Nanobody edits against a Planctomycetota anti-sigma factor antagonist

The site on this anti-sigma factor antagonist from Planctomycetota posed a problem of mixed chemistry. Its helices present aliphatic side chains interspersed with serines, and charged residues lie close by. A binder has to cover the greasy parts without stranding polar groups that water would otherwise satisfy. All structures here are models, and every statement about binding is a prediction drawn from them, not a measurement.

Target sequence: MVVLELSGDIDLHRSVDLRSSLLETLGEQPAVTVINMREVGFMDSSGLATLVEAMQLSRRYGGQLKLVGISRRVRSIFEISRLDKIFQIYDNEAEALSG

Starting nanobody: QVKLEESGGGLVQAGRSLRLSCAASEHLSSLFLMGWFRQAPGKERESVAVIVLFIDIISYADSVKGRFTISRDNAKKTLYLQMNSLKPEDTAVYYCAAVEDIRTLEYSWGQGTQVTVSS

Co-folded model of the target and the binder:
Amino acid sequence: MVVLELSGDIDLHRSVDLRSSLLETLGEQPAVTVINMREVGFMDSSGLATLVEAMQLSRRYGGQLKLVGISRRVRSIFEISRLDKIFQIYDNEAEALSG
Amino acid sequence: QVKLEESGGGLVQAGRSLRLSCAASEHLSSLFLMGWFRQAPGKERESVAVIVLFIDIISYADSVKGRFTISRDNAKKTLYLQMNSLKPEDTAVYYCAAVEDIRTLEYSWGQGTQVTVSS
Repeated sequence: MVVLELSGDIDLHRSVDLRSSLLETLGEQPAVTVINMREVGFMDSSGLATLVEAMQLSRRYGGQLKLVGISRRVRSIFEISRLDKIFQIYDNEAEALSG
Repeated sequence: QVKLEESGGGLVQAGRSLRLSCAASEHLSSLFLMGWFRQAPGKERESVAVIVLFIDIISYADSVKGRFTISRDNAKKTLYLQMNSLKPEDTAVYYCAAVEDIRTLEYSWGQGTQVTVSS
């Protein structure tokens, strides 16, 4: 199980570093990867694409990718795009791990 | 705001097919997402199919999965809904919708096109 902490607005520039971190982590094929987004205020399409790629890579090896602590603004983006239906989203790490 | 105009609705026998079109006033690449929604008499409007245009991620309602296919033609600024194996339960007004800007998340809606499926 691995936890990644994100902060700030996730735009195109920040998504490059995020993608690199995720690919490195998922290369180790953890059974559960938790992405803590409590300090993330906004996410654009490049950030969304990066998370979708990570979720797909995790599913390929039978792992789970879980998002925790998304803001109301980020949650609205996920809901309107229906991405909330394909991601596992929890309020905190304890809920994500107890499931 | 993007203007959306649906076409292709009509009366069709169960088991047959229809293809809906939605012409947009802007290039589809400038939009965050587009989708098809429907509203049957006495029911709330429901999502049928949504595409997040930047990443080409598509979501379908369970009731239409395997029968309906969303697609697009960027050159024609047009979104399509191919509806196969139509059932009387698919009878509804079908609306095209778009969200231009991920920052505001505001829907723009077409006027709707009626689809009626007879037994």

Numbering runs sequentially along each chain and follows no antibody convention. Each mutant was made from the baseline, the best design up to that point, and compared with it. All edits are in the nanobody.

1. S59D changed a CDR2 serine that lay against the target's R82. The mutant was predicted to bind more tightly and became the baseline. The aspartate formed salt bridges with target R82 and K85, so the gain probably came from giving this basic patch a countercharge.

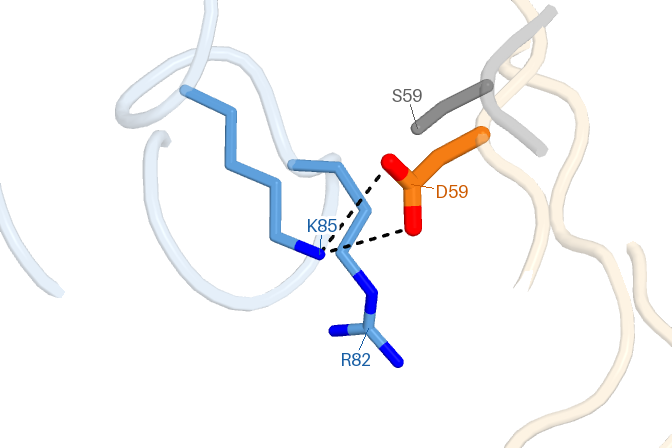
S59D beside target R82 and K85, with the old side chain in gray, the new one in orange and target residues in blue. Here and below, any dashes link polar atoms that lie close in one sampled model; only those that persist from model to model count as bonds in the text.

2. F54D replaced a CDR2 ring that rested on the target's S45 and A49. The calculation strongly disfavored it. The aspartate hydrogen-bonded to target S45 but left A49, and binder F32 and L33 both lost target S81. A hydrogen bond was apparently poor compensation for the ring's nonpolar cover.

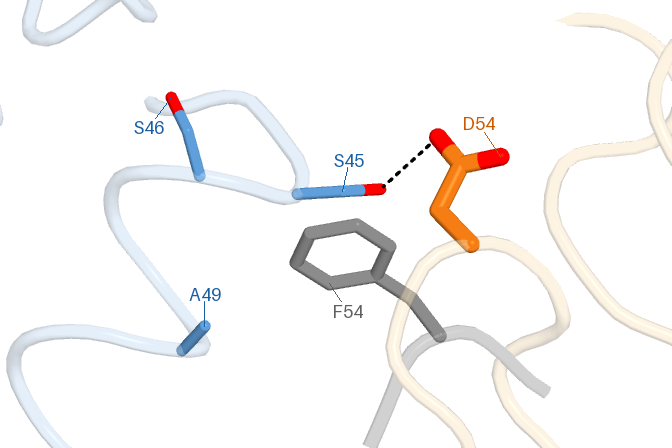
F54D with target S45, S46 and A49.

3. L105W enlarged a CDR3 leucine lying along the target's S76, I77 and I80. Predicted binding was far worse. No reliable docking geometry emerged, so I could only suspect that the indole suited this helical surface less well than leucine.

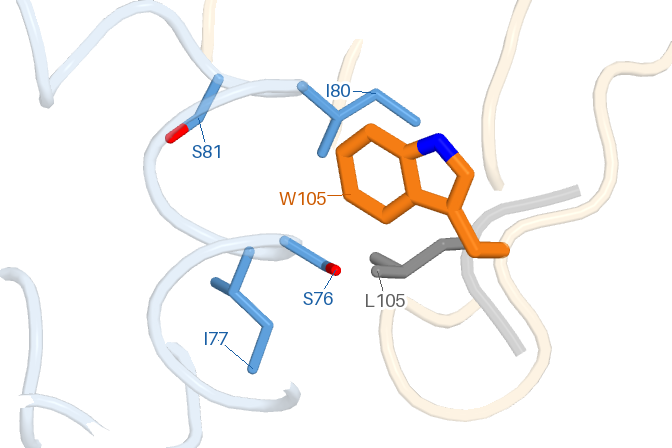
L105W, laid onto the earlier design's pose, with target S76, I77, I80 and S81.

4. V52H altered the binder's CDR2 valine that touched target S81. This was computed to be highly unfavorable, and the model could not place the nanobody with confidence. A larger, polar imidazole may have been hard to accommodate where a compact valine had sat.

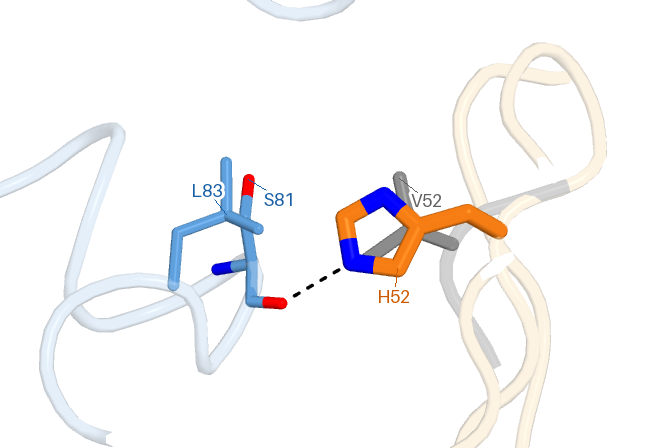
Binder edit V52H with target S81 and L83.

5. F32L/L33H/D59Y/I102W touched all three CDRs. On the target, F32 had contacted L48 and S81, L33 had met I80 and S81, D59 had paired with R82 and K85, and I102 had reached D44 and I77. The mutant was predicted to bind much more weakly, and its placement was uncertain. It gave up the acidic partner of the basic patch while reshaping hydrophobic contacts, so no single edit could be blamed.

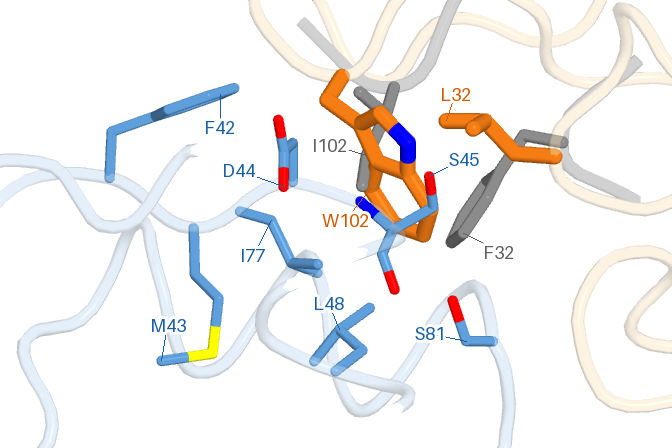
I102W and F32L with target F42, M43, D44, S45, L48, I77 and S81.

6. D59S/V99A/D101N/Y107L restored the original serine opposite target R82 and K85 and made three CDR3 edits. Binder V99 and Y107 had both touched target I80, while D101 had no steady partner. The set was expected to reduce affinity sharply. There was no dependable complex to inspect, though losing the charge pairing and thinning the cover over target I80 could both have contributed.

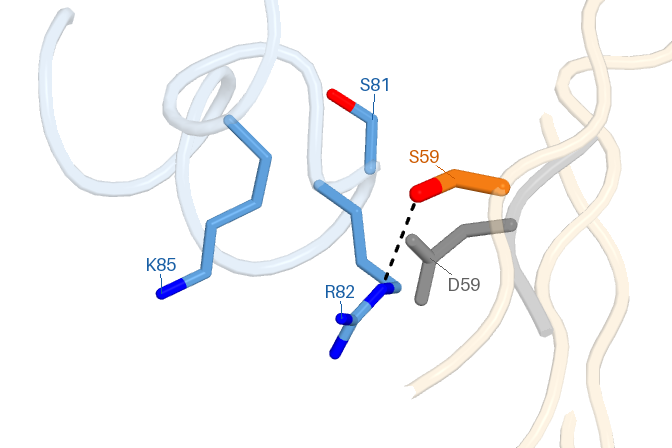
D59S with target S81, R82 and K85.

7. I55F put a ring in place of a CDR2 isoleucine that touched only target A49. The edit was computed to be very unfavorable. The phenylalanine reached target L48, A49, V52 and L83, but binder I57 lost target V52 and L83, and binder L33 lost target S81. The ring seemed to win its contacts at its neighbors' expense.

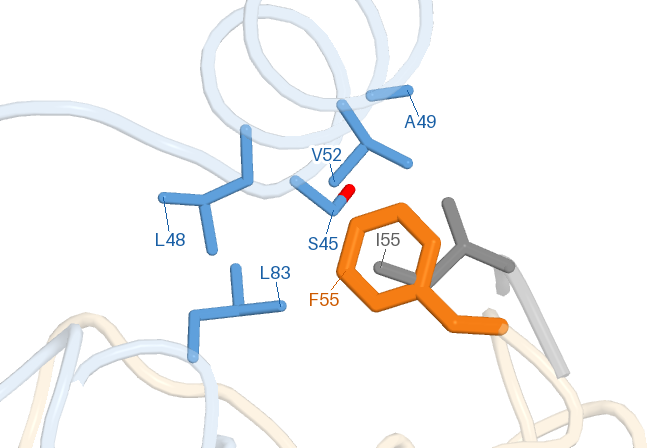
I55F with target S45, L48, A49, V52 and L83.

8. F32M swapped the CDR1 ring against target L48 and S81 for a flexible thioether chain. The mutant was predicted to bind far worse. Methionine kept target S81 but lost L48, while binder L33 and I57 came away from target S81 and L83, respectively. In this setting the ring may have helped seat the surrounding side chains.

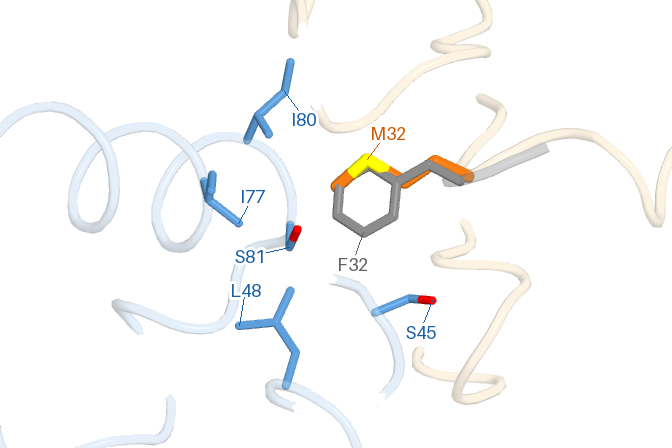
F32M with target S45, L48, I77, I80 and S81.

9. F32Y/L33I/D59Q/R103S changed the CDR1 pair that covered target L48, I80 and S81, the aspartate bridging to target R82 and K85, and a CDR3 arginine against target F42. The calculation disfavored the combination by a wide margin. Binder I33 and S103 kept their predecessors' partners, but Y32 shifted to target S45, and Q59 merely touched target R82. A new hydrogen bond from binder Y107 to the target's I80 backbone evidently did not offset the losses, among which the salt bridges were a likely cost.

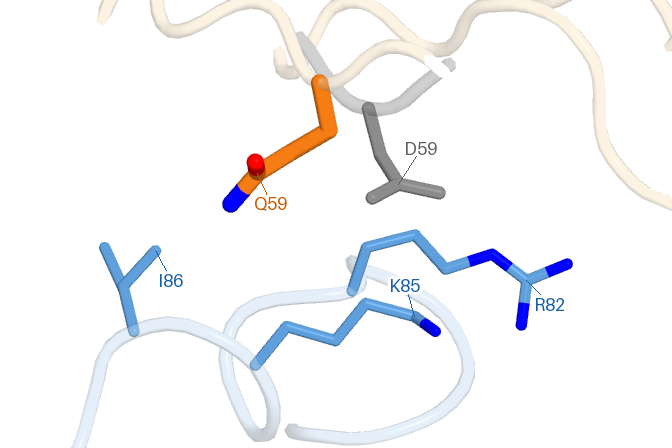
D59Q with target R82, K85 and I86.

10. I57L moved the branch point of a CDR2 side chain that contacted the target's V52, L83 and I86. Predicted affinity was essentially unchanged, and the baseline stood. Leucine kept target L83 and I86 while giving up V52, which suggested some tolerance for different hydrophobic shapes here.

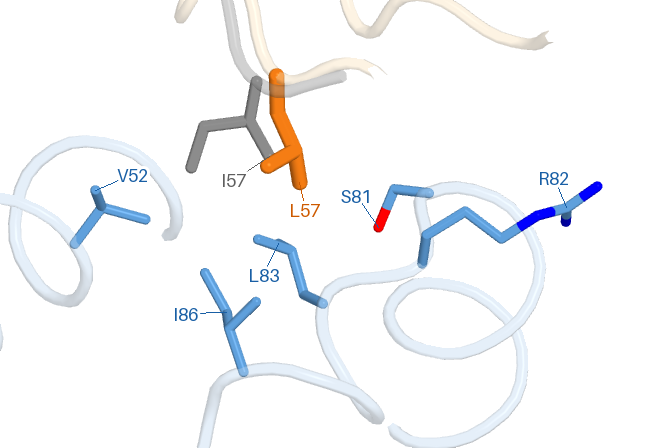
I57L with target V52, S81, R82, L83 and I86.

11. F32L/F54L/I55T/Y107H replaced the rings facing target L48 and S81 (binder F32), S45 and A49 (binder F54) and I80 (binder Y107), along with the isoleucine on target A49. Much weaker binding was predicted, with no well-defined binding mode. Every edit made a side chain smaller or more polar, so a cumulative loss of nonpolar surface was a plausible cause.

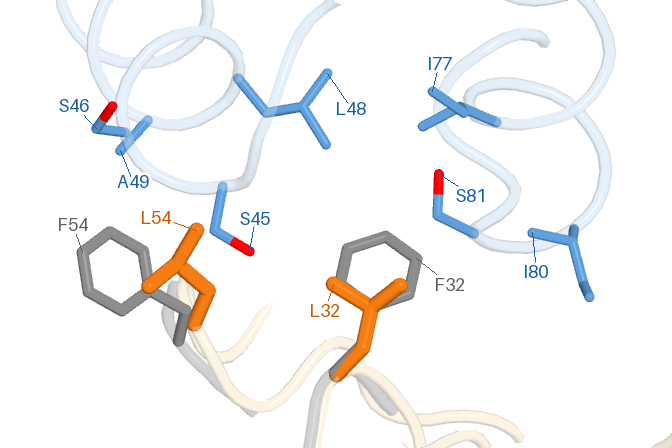
F32L and F54L, laid onto the earlier design's pose, with target S45, S46, L48, A49, I77, I80 and S81.

12. V50R/F54I/I57F/L105H combined three CDR2 edits with one in CDR3. The old side chains had touched, in order, the target's R82; S45 and A49; V52, L83 and I86; and S76, I77 and I80. The mutant was computed to be strongly unfavorable. Binder R50 hydrogen-bonded to the target's I80 backbone but brought positive charge close to target R82, which lost its hydrogen bond to binder framework S47. Binder I54 kept only target S45, H105 kept only target S76, and F57 met target R82, L83 and I86. Repulsion and lost hydrophobic cover were both credible explanations.

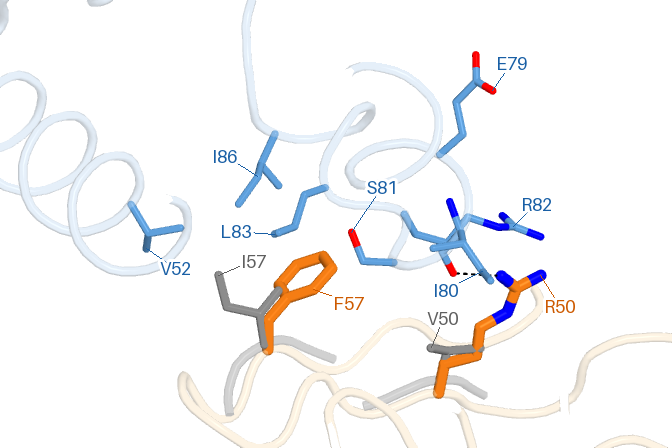
I57F and V50R with target V52, E79, I80, S81, R82, L83 and I86.

13. I57F was made alone, replacing the isoleucine on target V52, L83 and I86. It was favored by the calculation and carried forward. The ring kept target L83 and I86 and traded V52 for R82, whose long side chain can lie well against an aromatic face. Leucine had not made that contact, which may explain the difference. The previous mutant's loss therefore probably arose from its other edits.

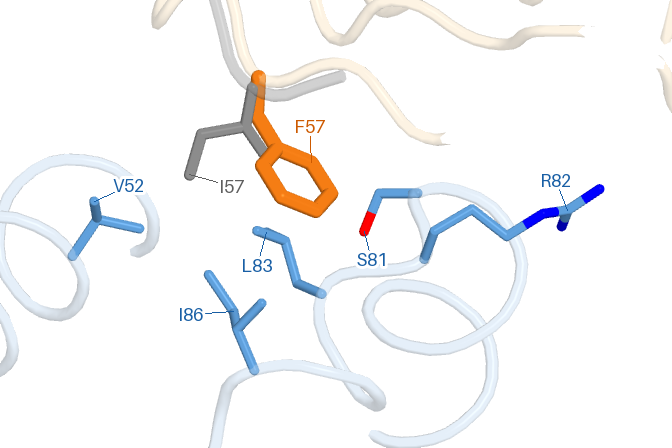
I57F with target V52, S81, R82, L83 and I86.

14. V99I added a carbon to the CDR3 valine touching target I80. The calculation rated it about level with the baseline, so it was not kept. Isoleucine still met target I80, but binder L33 no longer did, and the exchange may simply have canceled out.

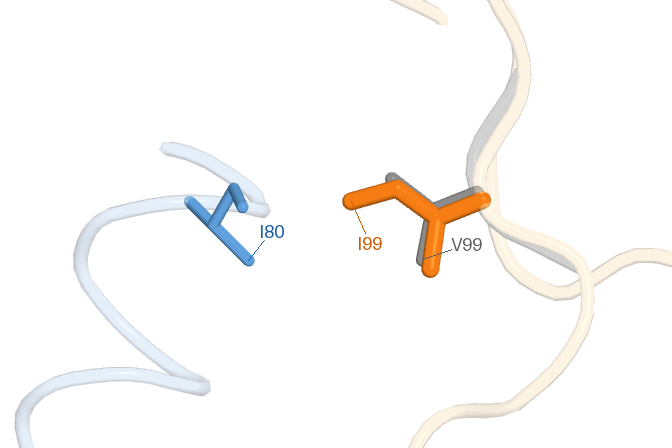
V99I with target I80.

15. F32Y added a hydroxyl to the ring against target L48 and S81. It was expected to reduce affinity greatly. The tyrosine hydrogen-bonded to target S81 and touched S45, but left L48. As with methionine, that lost leucine contact may have mattered, and the new hydrogen bond did not rescue it.

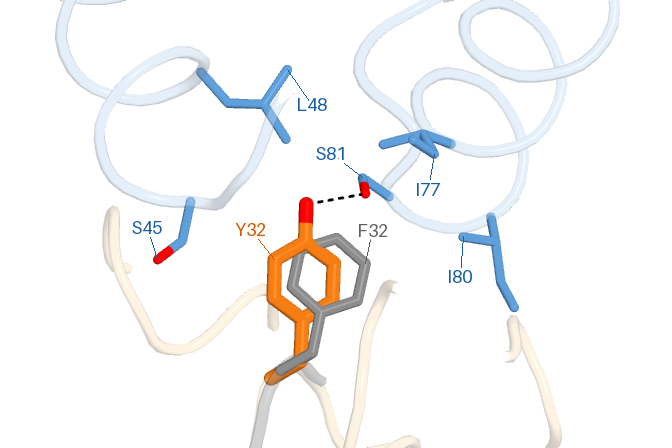
F32Y with target S45, L48, I77, I80 and S81.

16. F32D/I55Y/V99I/R103Y changed the ring on target L48 and S81, the isoleucine on target A49, the valine on target I80, and the arginine that touched target F42 near the like-charged target R73. The mutant was predicted to bind better and became the baseline. Binder D32 hydrogen-bonded to target S45. Binder Y55 lay against target V52, L83 and I86 and hydrogen-bonded to the target backbone at S81 and R82, which phenylalanine's side chain could not have done. Binder Y103 met target F42 and D44 without the charge conflict, and I99 stayed on target I80. Nearby, binder F57 ceded target L83, and F54 now reached target L48 and S81, perhaps making the ring at position 32 dispensable. No edit could take the credit alone, though V99I had been neutral by itself.

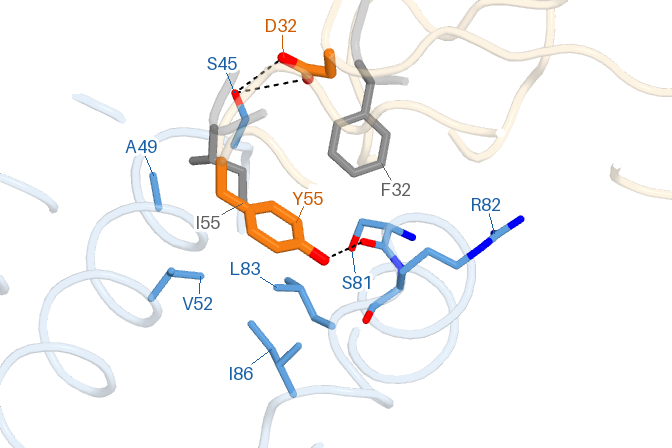
I55Y and F32D with target S45, A49, V52, S81, R82, L83 and I86.

17. I99F enlarged the newly installed isoleucine on target I80. The calculation came out heavily against it. The ring touched target I80 and binder L33 regained that residue, but binder L105 and Y107 lost it, and binder I102 lost target S81. With valine and isoleucine both tolerated, phenylalanine was probably bulky enough to displace the rest of CDR3.

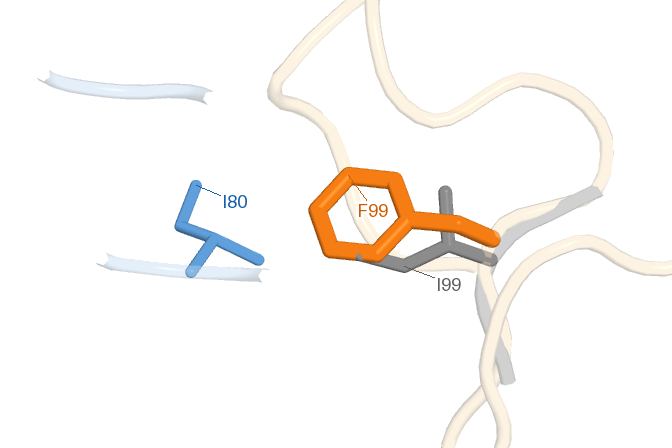
I99F with target I80.

18. F54R replaced the ring that by now spanned target S45, L48, A49 and S81. Binding was predicted to be much weaker, and the model settled on no trustworthy arrangement. Together with the aspartate result, this suggested that the uncharged patch disfavors a charge of either sign at binder position 54.

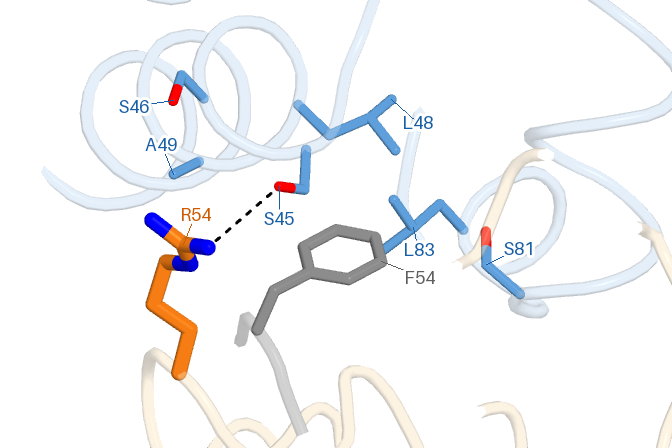
F54R with target S45, S46, L48, A49, S81 and L83.

19. L105W was tried again on the newer baseline, where the leucine still lay along target S76, I77 and I80. The mutant was predicted to bind worse, though by less than before, and was set aside. This time the indole had a defined position, keeping those partners and adding target R73. The contacts alone did not explain the loss.

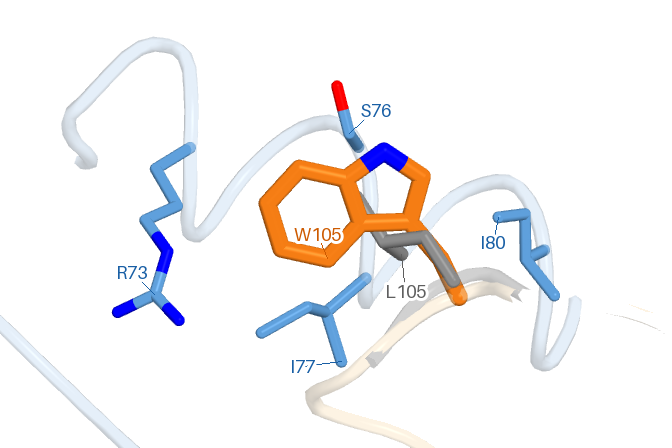
L105W with target R73, S76, I77 and I80.

The best design overall was mutant 16, which carried F32D/I55Y/I57F/S59D/V99I/R103Y and was predicted to bind far more tightly than the starting nanobody, with a confidently modeled interface.

Final nanobody: QVKLEESGGGLVQAGRSLRLSCAASEHLSSLDLMGWFRQAPGKERESVAVIVLFYDFIDYADSVKGRFTISRDNAKKTLYLQMNSLKPEDTAVYYCAAIEDIYTLEYSWGQGTQVTVSS

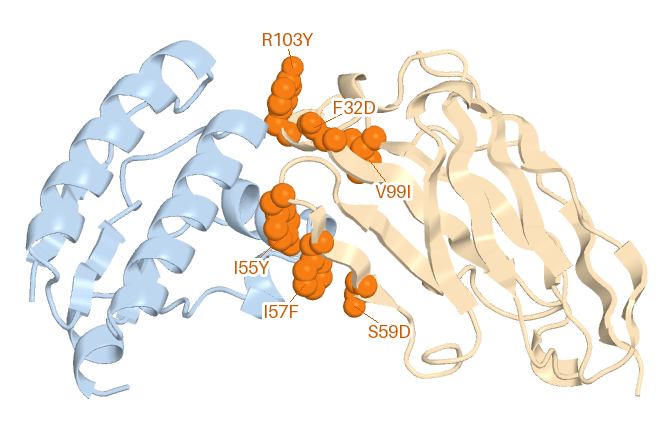
The whole final complex, with the target in pale blue, the binder in pale orange and side chains that differ from the start as orange spheres.

For this target, the predictions favor a hydrophobic center with well-placed polar partners around it. The target's R82 and K85 are best met by an aspartate at binder position 59, supported by a phenylalanine at 57 and the hydrogen bond from framework S47. The patch around target L48 and A49 suits a phenylalanine at binder 54, and target S81 a compact valine at binder 52. The helix bearing target I77 and I80 is served by aliphatic CDR3 side chains, namely valine or isoleucine at 99, isoleucine at 102 and leucine at 105, with binder Y107 alongside. Tyrosines at binder 55 and 103 and an aspartate at 32 were favored as a group, reaching the target's S81 and R82 backbone, F42 and S45, respectively, but were never tested singly.

The predictions argue against charge at binder 54, histidine at 52, phenylalanine at 99, tryptophan at 105 and, less certainly, positive charge beside target R82. They also disfavor isolated swaps to methionine or tyrosine at binder 32 and to phenylalanine at 55. An added contact or hydrogen bond should be weighed against what that side chain and its neighbors give up to make it.